The target was a cytochrome c from Sulfurimonas, possibly a single domain of the full protein. Its binding site lay mostly on helices, where aromatic and aliphatic side chains sat among lysines, arginines and glutamines, with loops alongside.

Target sequence: MKKIILISVLLTISSSAYAKKIHYFSGQKEYLQQCRVCHGGSSVFVVNYTMKQWEDFMVNNGKDIGLRHINSNQYKAIQAEKKLKPYFETERYQKRLPYMNVFLKRFAKDSTNSPLKK

Starting 66-residue minibinder: SEEEEEEREELREEYEELLEIKVDIKKFLKQFREEGVPDNDPDIVMLKKGLNEVTGMLEELEEKLA

Predicted starting complex, target first:
């Protein structure tokens, strides 16, 4: 005979904690200024990946993907031409990453707000 | 109360940030138009959607700050 186990679910949280209000445009602005030159339109490139894939690309607070860019010949050529510190080595990259993450996931293939959805 | 005044000040900061975002969206739309980017470019479409969203958020904050 089986005992009836009452699993009490701790669902006393009826209020969603008010999340930080990051509008996706702040990340879109960063993309348009820093990424579009190489990757093309955000609604063409970003939509090719799921939210999960974007999270995976940005592991370690974007350090891995940042280093991949720094070490690429194409990015090096652009930075040498402009004689500027590479974006992915700057404090701006790390500061703007939370905004970028919101934008990338918002525009991802499987987002309810994806540009692929009318 | 001091807590209510802090919350109201946070709302004002959000409002000012959204105003700046609205200005920036309009600047990008103007830049793309001047570069000859067609209106059906996906980035332009999404900038226009973002402009509408920010405008609605500003209206909402105006009601809260009234």
């Amino acid at each position: 005979m089986k005992k009836i186990i009452l699993i009490s679910v701790l669902l006393t949280i009826s209020s969603s904690a008010y999340a930080k209000k990051i509008h996706y445009f702040s990340g879109q602005k960063e993309y348009l200024q820093q990424c579009r030159v190489c990757h093309g339109g955000s609604s063409v490139f970003v939509v090719n990946y799921t939210m999960k894939q974007w999270e995976d690309f940005m592991v370690n607070n974007g350090k891995d993907i940042g280093l991949r860019h720094i070490n690429s010949n194409q990015y090096k050529a652009i930075q040498a031409e402009k004689k500027l510190k590479p974006y992915f080595e700057t404090e701006r990259y790390q500061k703007r990453l939370p905004y970028m993450n919101v934008f990338l996931k918002r525009f991802a293939k499987d987002s309810t707000n994806s540009p692929l959805k009318k | 109360s001091e807590e209510e005044e802090e919350e109201r000040e946070e709302l004002r900061e959000e409002y000012e940030e959204l105003l700046e975002i609205k200005v920036d969206i309009k600047k990008f739309l103007k830049q793309f138009r001047e570069e000859g980017v067609p209106d059906n470019d996906p980035d332009i479409v999404m900038l226009k959607k973002g402009l509408n969203e920010v405008t609605g958020m500003l209206e909402e904050l105006e009601e809260k700050l009234a």

All structures and binding effects described here were predicted by computation, and none was measured. At the start, binder helix 1 lay against target F25, K29, L32, Q33 and R36, while helix 2 shared part of that surface and also reached target residues including Y24, S42 and F107. Each variant was made from, and compared with, the best design so far, called the working design.

Variant 1, G to N at position 50, scored far above the starting design and became the working design. The glycine, in helix 2, had offered only a backbone hydrogen bond to target Y24. Asparagine rested against target Y24 and F25 and hydrogen-bonded to Q28, suggesting that a small amide suited this partly aromatic, partly polar spot. The binder also shifted. Its I25 left target F25, while its E10, L11 and E14 reached target S15, Y18 and I22, respectively.

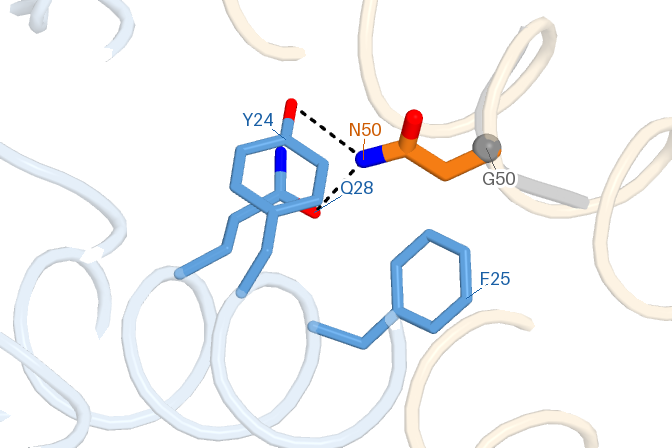
G to N at position 50 near target Y24, F25 and Q28, with the old binder laid onto the new pose (old side chain gray, new orange, target residues blue). Dashes in these pictures mark polar contacts in a single prediction; the discussion ignores those that don't recur across predictions.

Variant 2 combined V to R at position 54 with K to F at position 64, and computed binding went down sharply. In helix 2, V54 had lain against target F25 and K64 had hydrogen-bonded to target S14. The variant could not be placed reliably. A long, charged arginine may have fitted poorly against the target phenylalanine, but neither substitution was tested alone.

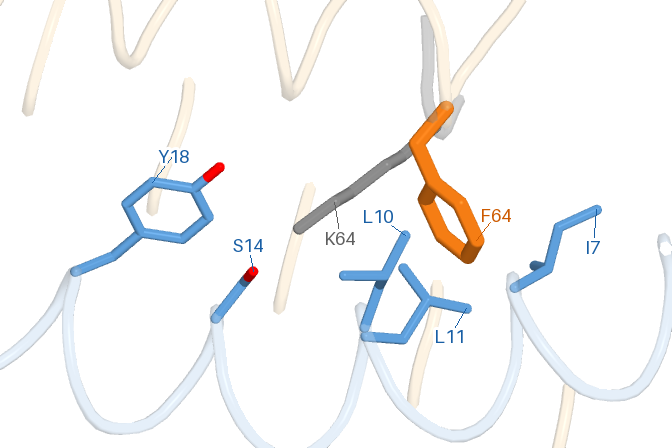
K to F at position 64, laid onto the earlier pose, with target I7, L10, L11, S14 and Y18.

With K to R at position 49 and M to S at position 57, variant 3 scored level with the working design and was not kept. Either residue at position 49 only grazed target P115. Further along helix 2, serine gave up methionine's contact with target F25, stayed against Y18 and hydrogen-bonded to K21, which perhaps offset the lost packing.

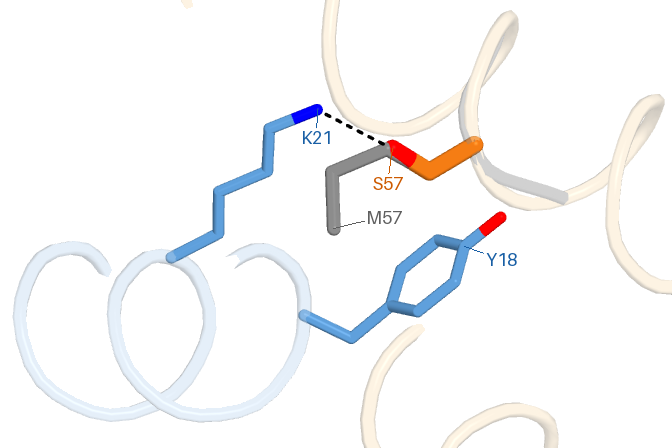
M to S at position 57 with target Y18 and K21, the old binder laid onto the new pose.

Variant 4 carried D to N at position 24, F to Y at position 28 and L to V at position 61, and it was predicted to bind far more weakly. Binder D24 had formed a salt bridge with target K29, binder F28 had covered target K29, L32 and Q33, and binder L61 had touched target Y18. No dependable pose emerged to show whether the lost charge, added hydroxyl or shorter side chain mattered most.

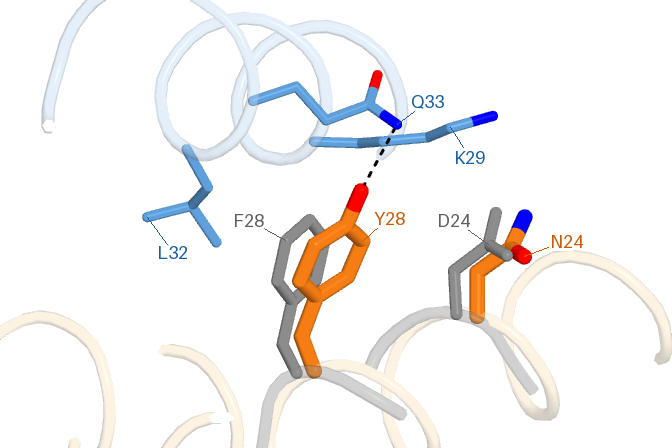
F to Y at position 28 and D to N at position 24, with target K29, L32 and Q33.

Variant 5, F to E at position 28 alone, underperformed in silico. The glutamate in helix 1 touched and hydrogen-bonded to target Q33 but lost the ring's contacts with target K29 and L32, and binder M46 came away from target P115. The new polar bond apparently could not replace a broad nonpolar surface.

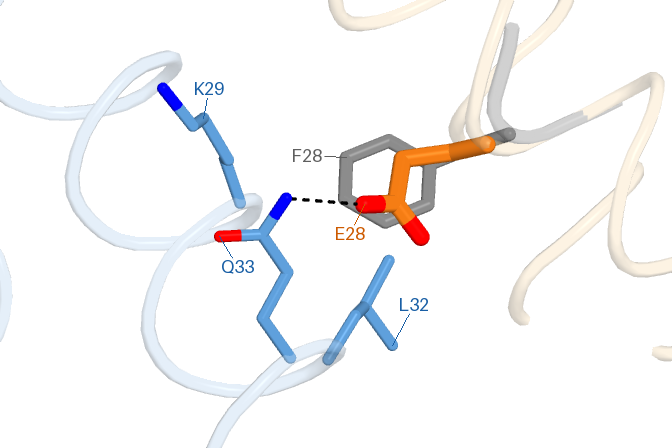
F to E at position 28 beside target K29, L32 and Q33.

In variant 6, L to G at position 11 and F to L at position 32 sent computed binding far down. Both sat in helix 1. Glycine lost the contact with target Y18, and the new leucine reached target R36 but not target L32. Binder E35 replaced D41 as a salt-bridge partner of target R36, while binder D43 lost packing. Thinner nonpolar contact and glycine's tendency to loosen helices may both have contributed.

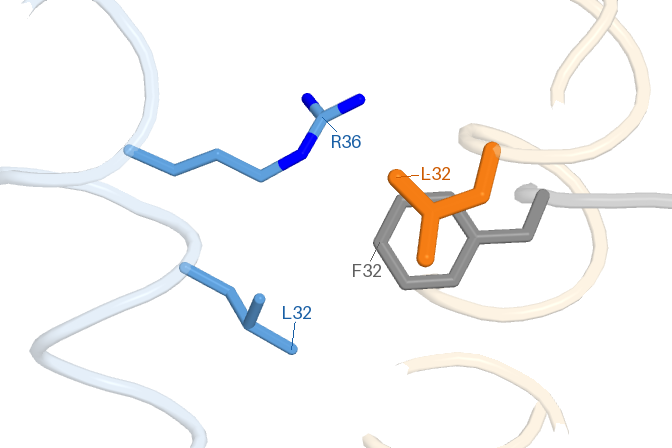
F to L at binder position 32 beside target L32 and R36.

Variant 7, L to I at position 61, left computed binding essentially unchanged and was set aside. Both isomers lay against target Y18 from near the end of helix 2, so the position of the branch seemed unimportant. The hydrogen bond from binder E10 to target S15 disappeared without evident cost.

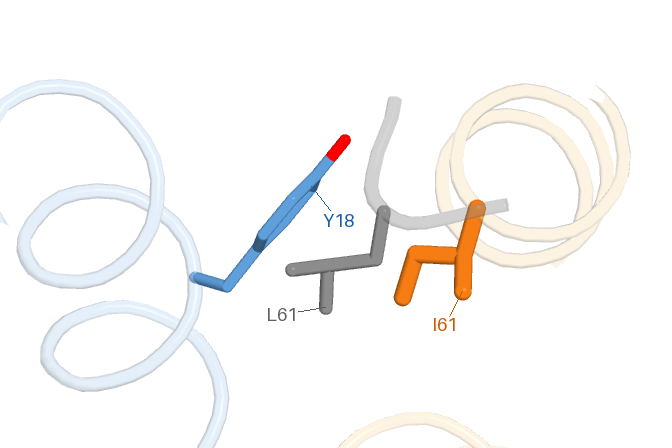
L to I at position 61 beside target Y18.

Variant 8 paired L to S at position 11 with D to S at position 43 and scored far below the working design. Early in helix 2, D43 had formed a salt bridge with target R36, hydrogen-bonded to target S42, including its backbone, and leaned on target L32. The short, neutral serine merely brushed target S42 and S43, and binder D41 also lost its bridge to target R36. Disruption of this network was a plausible cause, although position 11 again lost target Y18.

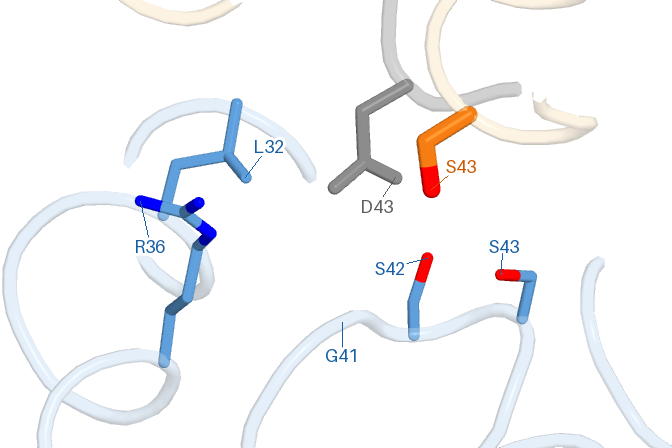
D to S at position 43 with target L32, R36, G41, S42 and S43.

E to I at position 7 and D to E at position 24 gave variant 9, which was predicted to bind more weakly. The isoleucine in helix 1 found a new contact with target L11. The glutamate still touched target K29 but no longer formed the salt bridge, suggesting that an extra methylene misplaced the charge.

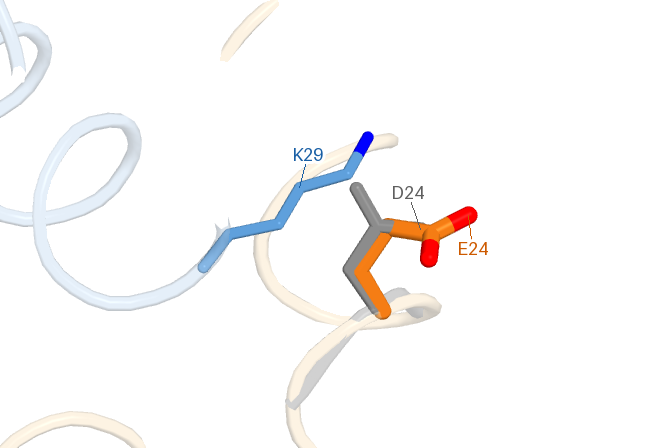
D to E at position 24 beside target K29.

Variant 10 brought together E to I at position 13, E to D at position 14 and P to G at position 42, and it outperformed the working design in silico. Position 13 had no lasting target contact before or after, and binder D14 met target Y18 and I22 as the glutamate had. At the start of helix 2, glycine kept little of proline's contact with target S43. These contacts did not explain the gain. All three substitutions were carried forward.

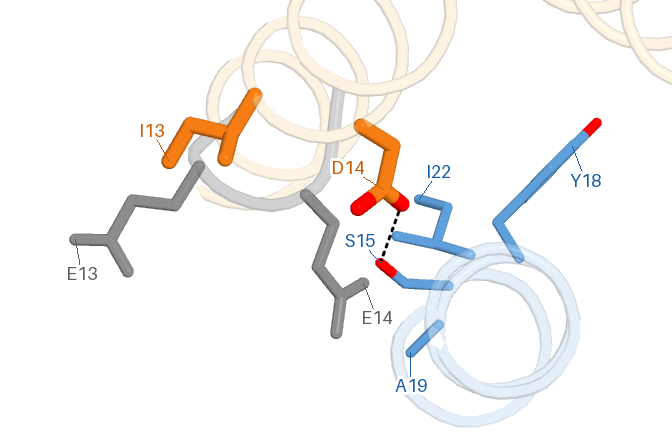
E to D at position 14 and E to I at position 13, with target S15, Y18, A19 and I22.

Variant 11 introduced M to Y at position 46 and L to I at position 61, and computed binding went up. The tyrosine in helix 2 kept methionine's contacts with target F107 and P115, though not L116, and binder I61 stayed on target Y18. Because the isoleucine had been neutral in variant 7, tyrosine was the likelier contributor, perhaps because aromatic rings fit well against phenylalanine and proline. Both substitutions entered the working design.

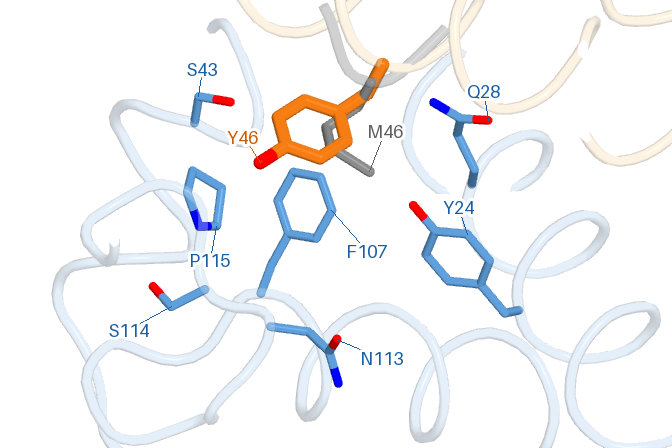
M to Y at position 46 with target Y24, Q28, S43, F107, N113, S114 and P115.

Variant 12, E to Y at position 53, scored about the same as the working design and was not adopted. This helix 2 position exchanged a salt bridge with target K21 for packing against target F25, apparently an even trade.

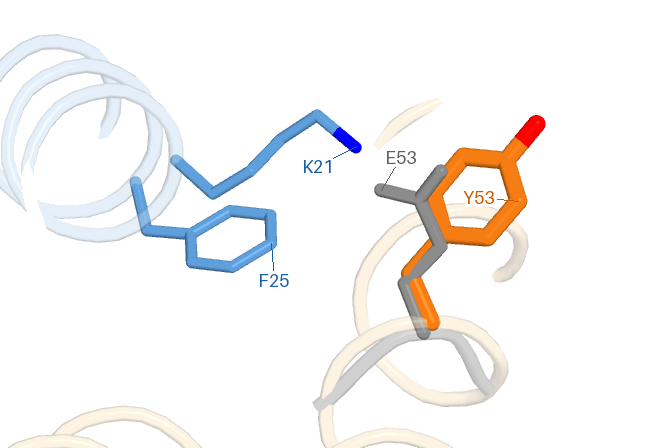
E to Y at position 53 beside target K21 and F25.

With D to I at position 43 and I to K at position 61, variant 13 underperformed by a wide margin in silico. Its placement on the target was too uncertain to assign contacts. Isoleucine could not have supplied the aspartate's salt bridge to target R36 or its side-chain hydrogen bonding to target S42, while lysine put a charge where a nonpolar residue had met target Y18. Either change might have been responsible.

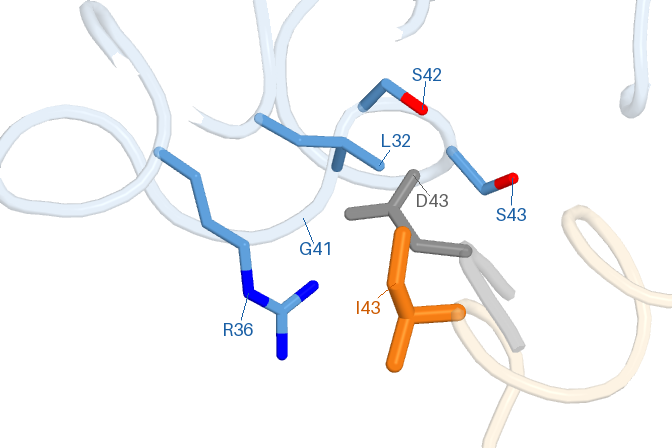
D to I at position 43, laid onto the earlier pose, with target L32, R36, G41, S42 and S43.

Variant 14 contained E to P at position 10, F to D at position 32 and N to Q at position 50, and it was predicted to bind much more weakly. In a shifted pose, binder D32 formed a salt bridge with target R36, but the bridge from binder D41 and the phenylalanine's packing were lost. Binder Q50 kept target F25 and Q28 but not Y24. The proline made no stable target contact, yet may have distorted helix 1.

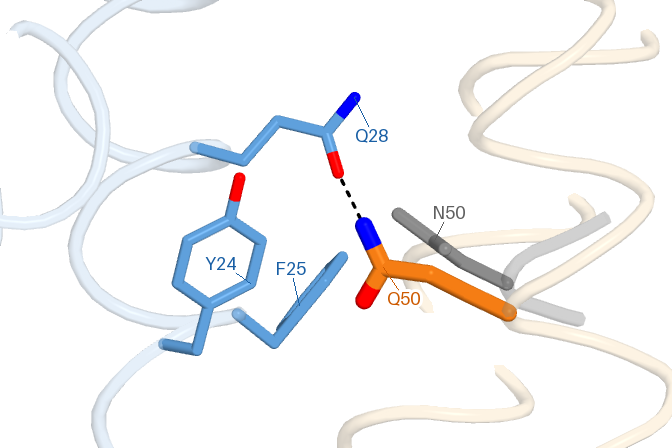
N to Q at position 50 beside target Y24, F25 and Q28.

Variant 15, with I to L at position 21 and D to E at position 24, scored far below the working design. The leucine in helix 1 retained target I22 and F25, whereas the glutamate lost the salt bridge to target K29, as in variant 9. Binder N50 also parted from target Y24. New contacts from binder D14 and Y46 evidently did not compensate.

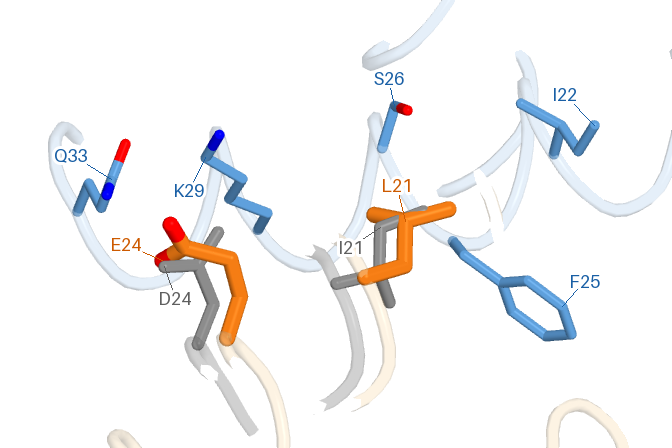
I to L at position 21 and D to E at position 24, with target I22, F25, S26, K29 and Q33.

Variant 16 changed L to F at position 18, D to E at position 43 and Y to L at position 46, and computed binding went down. Binder F18 added contacts with target Y18 and K21, and binder L46 added target F103. Binder E43 still hydrogen-bonded to target S42, but it and D41 lost their salt bridges to target R36, which paired with binder E35 instead. That rearrangement, or removal of the tyrosine, may have outweighed the extra packing.

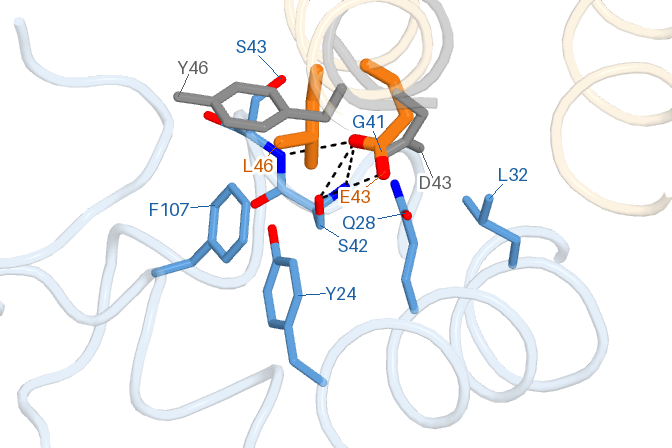
D to E at position 43 and Y to L at position 46, with target Y24, Q28, L32, G41, S42, S43 and F107.

E to K at position 17 and E to R at position 60 produced variant 17, which greatly underperformed in silico. The lysine in helix 1 stayed against target I22, but the arginine in helix 2 lost glutamate's hydrogen bond to target Y18, and packing along helix 1 was reshuffled. Replacing acids with bases may also have been unfavorable near a target rich in lysine.

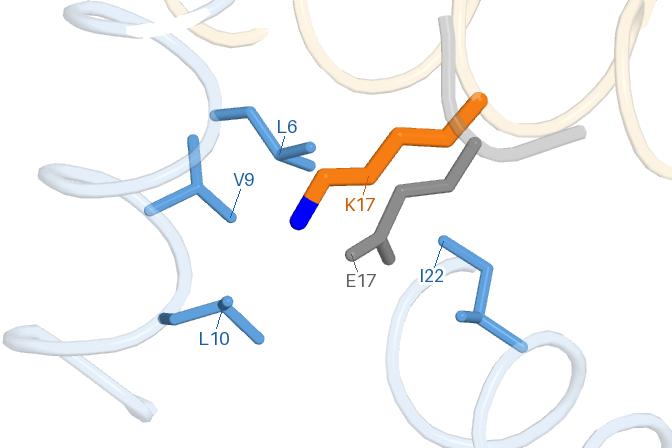
E to K at position 17 with target L6, V9, L10 and I22.

Variant 18, L to N at position 47, was predicted to bind about as tightly as the working design and was not retained. The leucine in helix 2 had rested on target Q28 and L32, which asparagine scarcely reached, so this packing appeared dispensable.

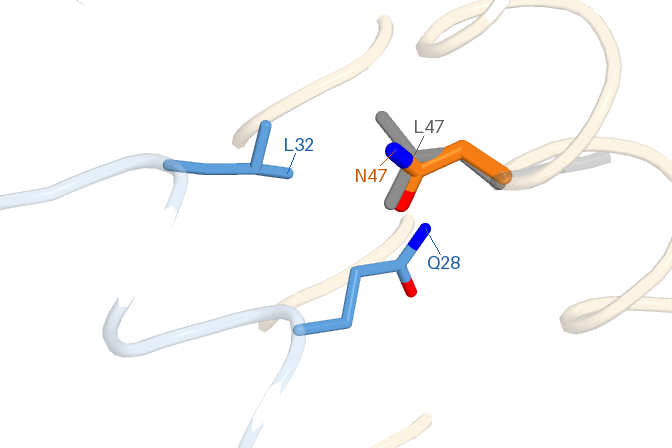
L to N at position 47 beside target Q28 and L32.

The best design overall was variant 11, which scored far above the start and had a confidently predicted interface. It carried E to I at position 13, E to D at position 14, P to G at position 42, M to Y at position 46, G to N at position 50 and L to I at position 61.

Final sequence: SEEEEEEREELRIDYEELLEIKVDIKKFLKQFREEGVPDNDGDIVYLKKNLNEVTGMLEEIEEKLA

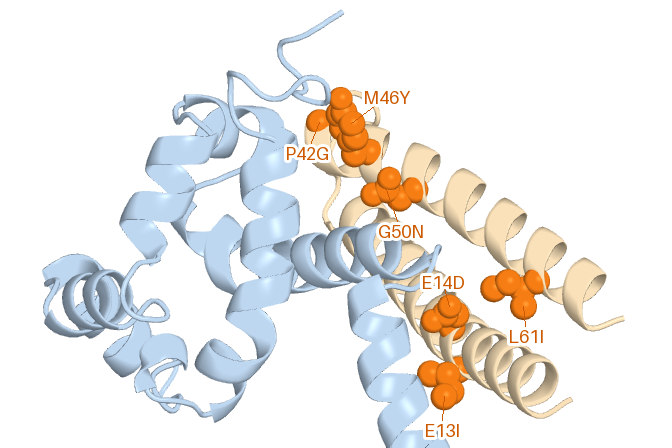
The final complex, with the target pale blue, the binder pale orange and side chains that differ from the start as orange spheres.

The predictions favored a binder that combined nonpolar packing with short, well-placed polar side chains. Single substitutions gave the clearest evidence, supporting asparagine at position 50, against target Y24, F25 and Q28, and phenylalanine at position 28, across target K29, L32 and Q33. Combined substitutions pointed less directly to aspartate at position 24 for target K29, aspartate at position 43 for target R36 and S42, phenylalanine at position 32 for target L32 and R36, and tyrosine at position 46 for target F107 and P115. Binder L18, I21 and V54 supplied aliphatic cover around target I22 and F25.

Binder positions 47, 49, 53 and 57 tolerated the replacements tried, and position 61 accepted leucine or isoleucine. The predictions disfavored variants that replaced the interface phenylalanines, lengthened or neutralized the aspartates at positions 24 and 43, shrank the leucine at position 11, or added positive charge at positions 17, 54, 60 or 61, although most of these changes were tested only alongside others.